Biochemist: The target is the bacterial HTH-type transcriptional regulator QacR: MNLKDKILGVAKELFIKNGYNATTTGEIVKLSESSKGNLYYHFKTKENLFLEILNIEESKWQEQWKKEQIKCKTNREKFYLYNELSLTTEYYYPLQNAIIEFYTEYYKTNSINEKMNKLENKYIDAYHVIFKEGNLNGEWCINDVNAVSKIAANAVNGIVTFTHEQNINERIKLMNKFSQIFLNGLSK

The starting nanobody, numbered sequentially, is: QVQLQESGGGLVQPGGSLRLSCAASGFIVGSRWMYWVRQAPEKGLEWVSTIEPGRGTTYYKDSVKGRFTVSRDNAKNTLYLQMNSLKPEDAAQYYCATMDIVGSFPRVYRGQGTQVTVSS

Backbone model:
């Protein structure tokens, strides 16, 4: 494990445990057995370090989706699988308190807002790929792929959030029912 | 459109109590993660309390455990923070907040805040 990855791992654990503002770069340097110079060289600021952690968590999700979608033969199957996998993705929940501290403090900064918007678009883009490829393969005929992608993404996120405390089997059943209704609404 | 409006702040002596309210519109309070955060002068925002959607499991920063209680009234679409045994270090601007988690991107909404002052 290189020094950059060690700093990232230590910082993530501290942000989860203590929140964003209570975590200092000095504490991160000490626990990662690094130097202030190395932290500055890789990240410049605590803000950039935190944003990089968020980017890594999103990349882990995208990597998992890449691997899992290979199991699917159709885009209909990809839609069901992606929605089901969304129930198991809680990569932001451990960082929740740090995110609320960070976001409410830095939310107005244009460069940070642009980076956060970029992360959001990756989730919607997965639906865009599924629906566009389904058009090409004749699985459906969607005129406004962008609108359909946004609708699906927001509906799925609503289900994930609302069912948070239900058992996984009940959550999967509801998500599969949503997927069935949604795709039937798109069929010729 | 998500809107949040805090109220109930004021001046209180150490050991006193206040109840903060947060009126919400554009969403249902019980369907979202709801937060109380605070900011003392020249300090960063500090998370205080969370209430989960659904059952409403509650979480507290250690320094306020046993003194603060978060609750909600879904019929009034209002979030509350009951603050008891207030200390000078609790003096801050208090905000209620919610977070949309759309895939990988959190969108945070908060109100203008309400000021809590604790002085002898």
């Amino acid at each position: 494990m290189n020094l950059k990855d060690k700093i990232l791992g230590v910082a993530k654990e501290l942000f989860i445990k203590n929140g964003y503002n209570a975590t200092t770069t000095g504490e991160i340097v000490k626990l990662s057995e690094s130097s202030k110079g190395n932290l500055y060289y890789h990240f410049k600021t605590k803000e950039n370090l935190f944003l990089e952690i968020l980017n890594i968590e999103e990349s882990k999700w995208q990597e998992q989706w890449k691997k899992e979608q290979i199991k699917c033969k159709t885009n209909r199957e990809k839609f069901y699988l992606y929605n089901e996998l969304s129930l198991t993705t809680e990569y932001y929940y451990p960082l929740q308190n740090a995110i609320i501290e960070f976001y409410t403090e830095y939310y107005k900064t244009n460069s940070i807002n642009e980076k956060m918007n970029k992360l959001e678009n990756k989730y919607i883009d997965a639906y865009h790929v599924i629906f566009k490829e389904g058009n090409l393969n004749g699985e459906w005929c969607i005129n406004d792929v962008n609108a359909v992608s946004k609708i699906a993404a927001n509906a799925v996120n609503g289900i994930v959030t609302f069912t948070h405390e239900q058992n996984i089997n009940e959550r999967i059943k509801l998500m599969n029912k949503f997927s069935q209704i949604f795709l039937n609404g798109l069929s010729k | 459109q998500v809107q949040l409006q805090e109220s109930g702040g004021g001046l209180v002596q150490p050991g006193g109590s206040l109840r903060l309210s947060c009126a919400a519109s554009g969403f249902i309070v019980g369907s979202r993660w709801m937060y109380w955060v605070r900011q003392a002068p020249e300090k960063g925002l500090e998370w205080v309390s969370t209430i989960e959607p659904g059952r409403g499991t509650t979480y507290y920063k250690d320094s306020v455990k046993g003194r603060f209680t978060v609750s909600r009234d879904n019929a009034k679409n209002t979030l509350y923070l009951q603050m008891n045994s207030l200390k000078p270090e609790d003096a801050a601007q208090y905000y209620c907040a919610t977070m949309d988690i759309v895939g990988s991107f959190p969108r945070v909404y908060r109100g203008q805040g309400t000021q809590v002052t604790v002085s002898s």

Structural biologist: Every structure and effect on binding here is a computer prediction, not a measurement.

Biochemist: What happens when the binder swaps valine 102 to phenylalanine and phenylalanine 105 to tyrosine?

Structural biologist: The modelled interaction hardly changes, so the starting design remains our reference, the best so far. Phe102 keeps the target's Tyr123 and adds Val156, Asn157 and Val160, while Tyr105 loses the target's Met116 and Leu119. Gains and losses may cancel.

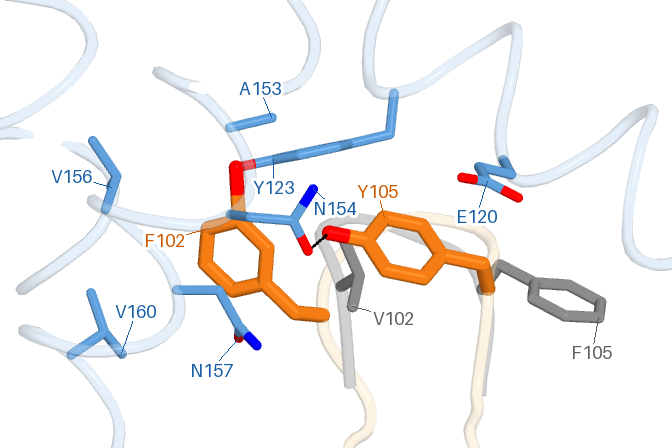
Valine 102 to phenylalanine and phenylalanine 105 to tyrosine (old gray, new orange), near target Glu120, Tyr123 and Val160 (blue). These views use one predicted model apiece and draw its polar contacts as dashes; some don't hold up in repeat predictions, and the text doesn't count them.

Biochemist: And isoleucine 101 to phenylalanine?

Structural biologist: Predicted binding stays level, so the reference stands. The ring adds packing against the target's Asn157, but both versions hydrogen-bond to it through their backbone, which may matter more.

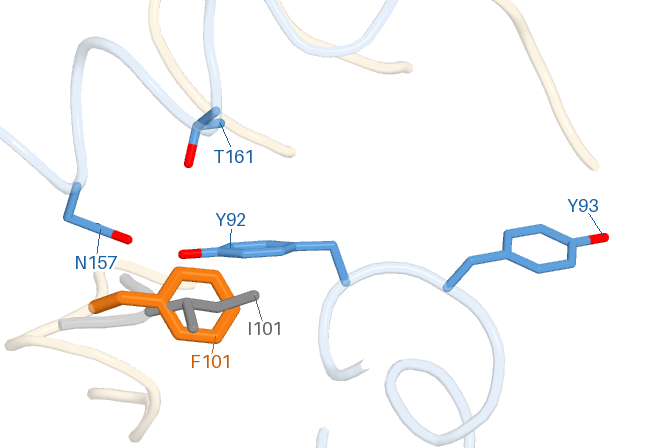
Isoleucine 101 to phenylalanine, near target Tyr92 and Asn157.

Biochemist: Proline 53 to glutamine, with phenylalanine 105 to isoleucine?

Structural biologist: The modelled interaction gets weaker, and both swaps are dropped. This mutant cannot be placed reliably. Removing the ring that lies against the target's Met116, Leu119 and Glu120 could hurt, as could loosening CDR2 by removing proline.

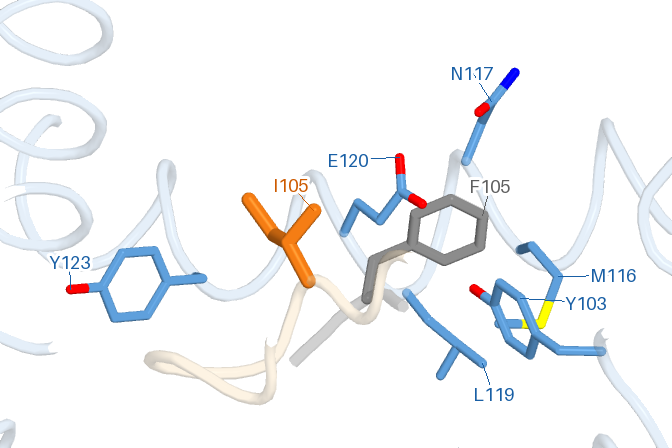
Phenylalanine 105 to isoleucine, near target Met116, Leu119 and Glu120.

Biochemist: What about glutamate 52 to histidine and isoleucine 101 to leucine?

Structural biologist: There is little predicted difference, and neither is kept. His52 removes a negative charge near the target's Glu165 but gives up a hydrogen bond to its His164, possibly an even trade. Leu101 only grazes the target's Asn157.

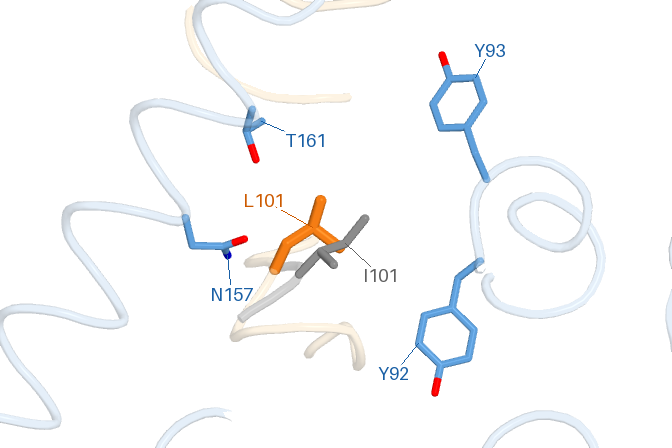
Isoleucine 101 to leucine, near target Tyr92 and Asn157.

Biochemist: Tryptophan 33 to methionine, plus valine 108 to leucine?

Structural biologist: That weakens the modelled interaction, so the reference stays. There, Trp33 rests against the target's Gln96 and His164, and Val108 against its Ile100, Tyr103 and Thr104. Either replacement might fit poorly, but the mutant's structure is too uncertain to tell.

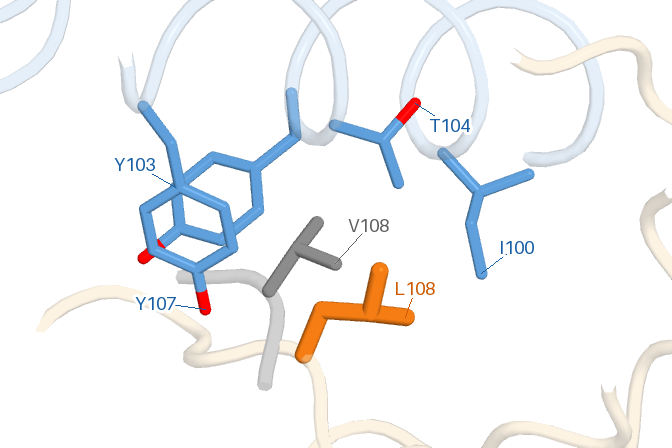
Valine 108 to leucine, near target Ile100, Tyr103 and Thr104.

Biochemist: How does tyrosine 35 to asparagine fare?

Structural biologist: The modelled interaction is weaker, so tyrosine stays. It hydrogen-bonds to the target's Gln96 and packs against Gln96 and Ile100. Asparagine is probably too short to do both, though no dependable pose confirms that.

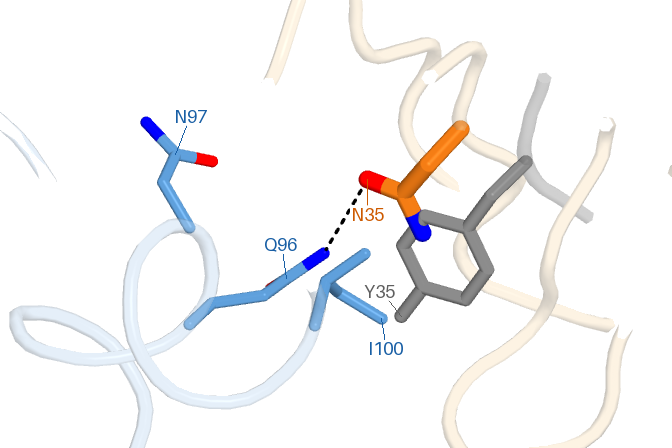
Tyrosine 35 to asparagine, near target Gln96 and Ile100.

Biochemist: Tryptophan 33 to leucine, with arginine 107 to isoleucine?

Structural biologist: Predicted binding weakens, and the pair is discarded. The mutant's placement is uncertain, but leucine lacks tryptophan's broad face, and isoleucine cannot reproduce arginine's salt bridge to the target's Glu120 or hydrogen bond to its Asn117. Either loss could be responsible.

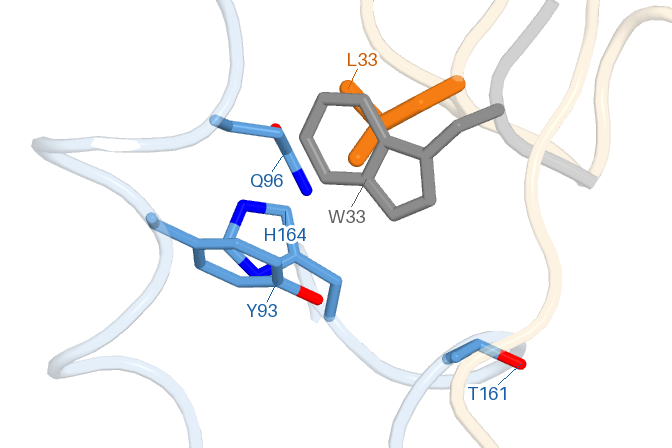
Tryptophan 33 to leucine, near target Gln96 and His164.

Biochemist: Serine 31 to phenylalanine?

Structural biologist: The modelled interaction holds steady, and serine stays. It only brushes the target's Thr161 and Phe162, whereas the new ring packs against Phe162, apparently to little benefit.

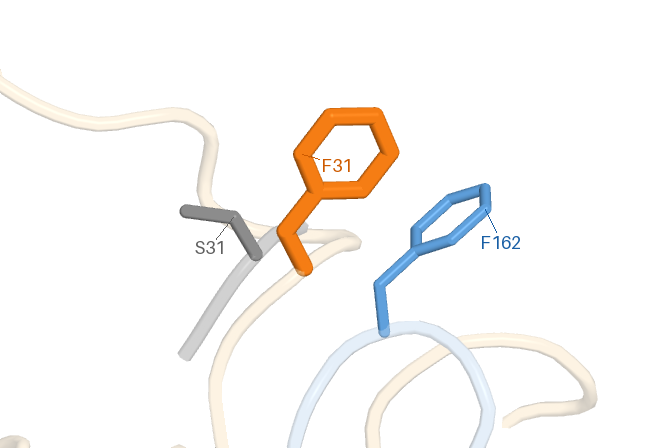
Serine 31 to phenylalanine, near target Phe162.

Biochemist: What does proline 106 to phenylalanine do?

Structural biologist: The modelled interaction gets stronger, making this the reference. Phe106 keeps the target's Ile99 and Met116 and reaches its Leu54 and Tyr92, plausibly covering more hydrophobic surface. The binder also shifts, gaining hydrogen bonds to the target's Asn18, Tyr93 and Asn97 while losing some packing, so the benefit may not be purely local.

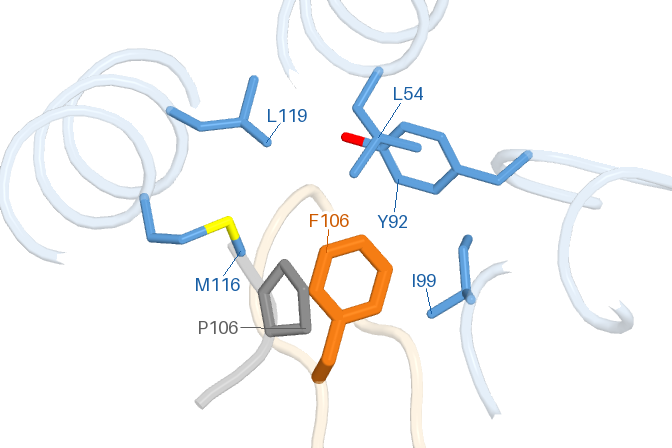
Proline 106 to phenylalanine, near target Leu54, Tyr92, Ile99 and Met116.

Biochemist: Then isoleucine 28 to leucine and phenylalanine 106 to valine?

Structural biologist: Together they strengthen the modelled interaction, and both enter the reference. Leu28 loses steady contact with the target's Glu165, and Val106 lies against its Tyr92 and Tyr103. Binder Ser104 and Phe105 gain packing against the target's Glu58 and Asn154, respectively. A smaller residue may let CDR3 settle differently, but neither swap is tested alone.

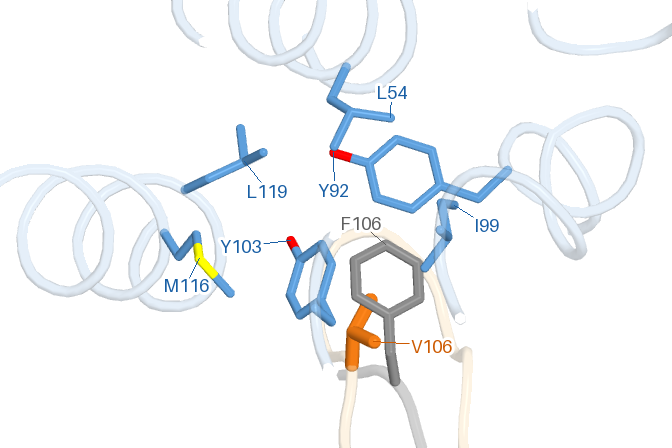
Phenylalanine 106 to valine, near target Tyr92 and Tyr103.

Biochemist: Aspartate 100 to glutamine, with isoleucine 101 to phenylalanine?

Structural biologist: The modelled interaction gets much weaker, so the reference holds. Gln100 exchanges contacts with the target's Asn157 and Thr161 for a hydrogen bond to its Asn154. Packing at binder position 101 moves from the target's Tyr92 to Tyr93 and Gln96. Binder Val102 and Ser104 also lose contacts, suggesting a disturbed loop.

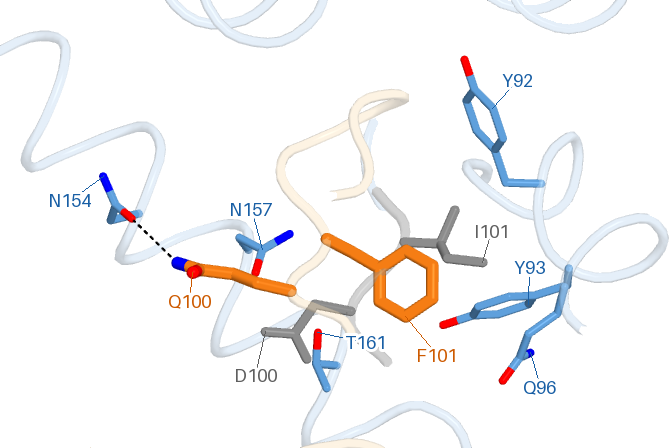
Aspartate 100 to glutamine and isoleucine 101 to phenylalanine, near target Tyr93, Asn154 and Asn157.

Biochemist: And aspartate 100 to glutamine, with serine 104 to proline?

Structural biologist: This pair makes the modelled interaction stronger and becomes the reference. Gln100 has no consistent partner, while Pro104 trades serine's hydrogen bonds for packing against the target's Trp61 and Tyr123. Proline suits aromatic faces and may stiffen the loop, though its contribution isn't isolated. Gln100 is evidently tolerated in this company.

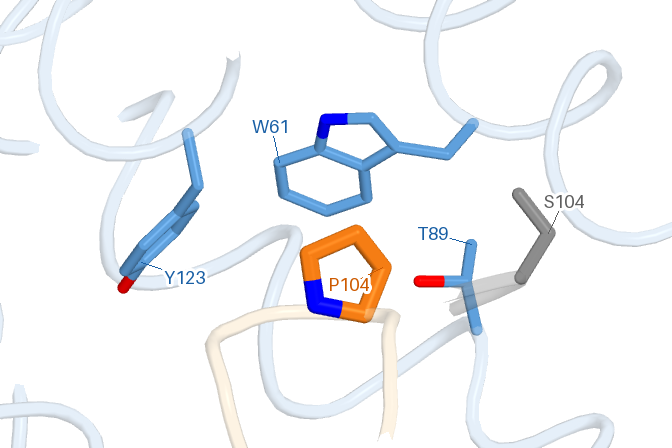
Serine 104 to proline, with the old binder overlaid on the new pose, near target Trp61 and Tyr123.

Biochemist: Glycine 103 to proline, plus proline 104 to serine?

Structural biologist: Predicted binding is far weaker, and neither swap survives. Pro103 touches the target's Trp61, Ser86 and Thr89 but loses glycine's backbone hydrogen bond to its Asn157. Ser104 keeps the target's Tyr123 but not Trp61. The loop may need flexibility and rigidity in particular places.

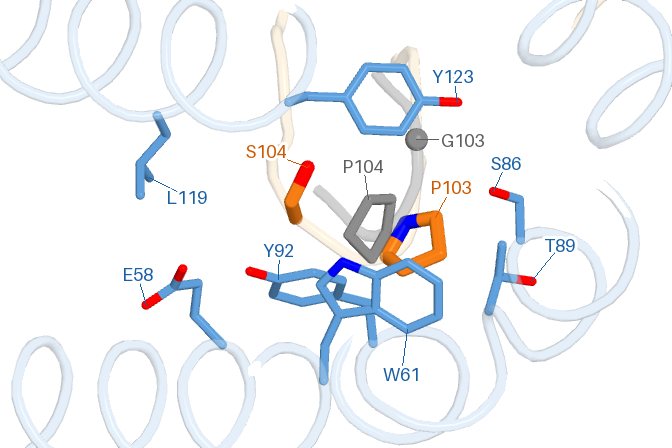
Glycine 103 to proline and proline 104 to serine, near target Trp61, Thr89 and Tyr123.

Biochemist: What about serine 31 to histidine?

Structural biologist: The modelled interaction is essentially unchanged, so the reference stays. Either residue merely skims the target's Thr161, consistent with a peripheral position.

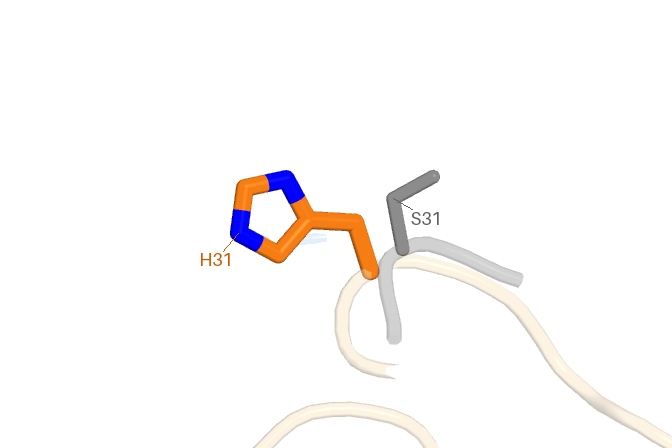
Serine 31 to histidine, with no target residue close enough to draw.

Biochemist: Tyrosine 35 to phenylalanine and threonine 50 to asparagine?

Structural biologist: They weaken the modelled interaction sharply and are dropped. Phe35 keeps the target's Ile100 but loses its packing and hydrogen bond with Gln96. Binder position 50 makes little contact either way, and Arg107 loses its hydrogen bond to the target's Asn117. The missing hydroxyl is a plausible cause, but Asn50 could contribute.

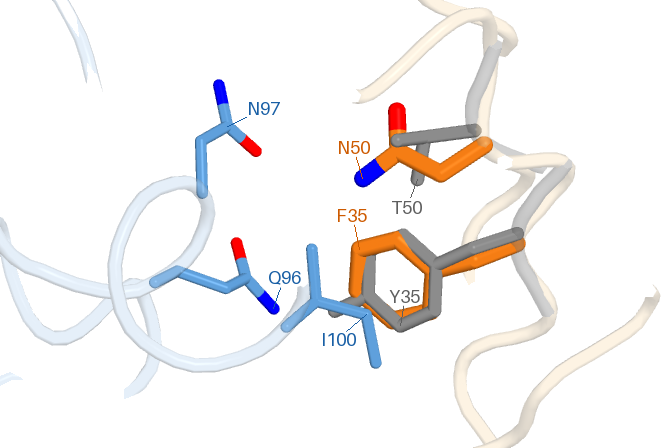
Tyrosine 35 to phenylalanine and threonine 50 to asparagine, near target Gln96, Asn97 and Ile100.

Biochemist: Glutamate 52 to lysine, with proline 104 to glycine?

Structural biologist: The modelled interaction becomes much weaker, and the reference stands. Lys52 should suit the target's nearby Glu165, yet it loses the hydrogen bond to its His164. Gly104 gains a backbone hydrogen bond to the target's Glu58 but abandons Trp61 and Tyr123, and may loosen the loop. The effects cannot be separated.

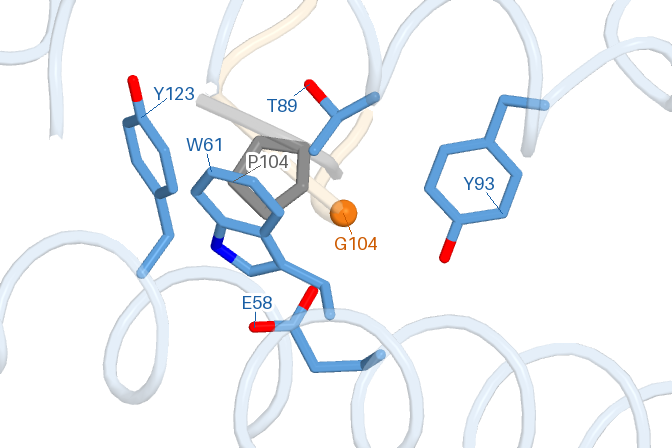
Proline 104 to glycine, near target Glu58, Trp61 and Tyr123.

Biochemist: Which design comes out best overall?

Structural biologist: The one combining isoleucine 28 to leucine, aspartate 100 to glutamine, serine 104 to proline and proline 106 to valine. Its modelled interaction is much stronger than the starting design's, and its interface is confidently predicted: QVQLQESGGGLVQPGGSLRLSCAASGFLVGSRWMYWVRQAPEKGLEWVSTIEPGRGTTYYKDSVKGRFTVSRDNAKNTLYLQMNSLKPEDAAQYYCATMQIVGPFVRVYRGQGTQVTVSS

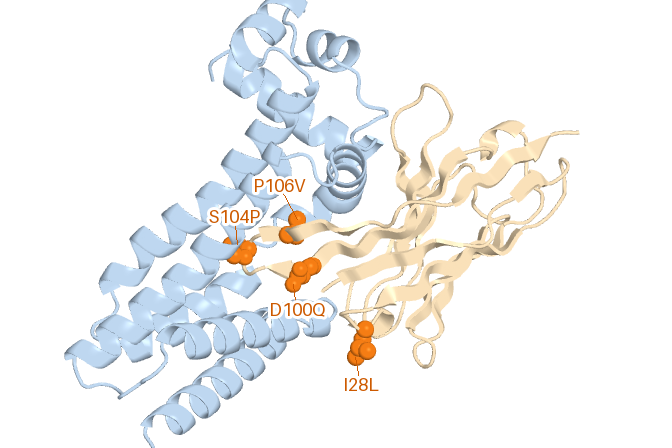
The final complex, with the target pale blue, the binder pale orange and changed side chains as orange spheres.

Biochemist: So what does this target want from a binder?

Structural biologist: The predictions favor a CDR3 shaped to fit the target's aromatic and hydrophobic helix surfaces. Binder Ile101 and Gly103 offer backbone hydrogen bonds to the target's Asn157, Pro104 meets its Trp61 and Tyr123, aromatic Phe105 its Leu119, and compact Val106 its Tyr92. Positively charged Arg107 pairs with the target's Glu120.

Outside that loop, they favor a broad ring at binder position 33, tyrosine at 35 to bond with the target's Gln96, and hydrophobic framework residues Val37, Leu45 and Trp47 along the target's Asn97 to Glu105 stretch.

They disfavor shrinking binder Trp33, replacing Tyr35 or Arg107, and moving or removing Pro104, although most of that evidence comes from paired swaps. Extra aromatic bulk at binder position 31 or 101 brings no predicted gain, so fit appears to matter more than added contacts.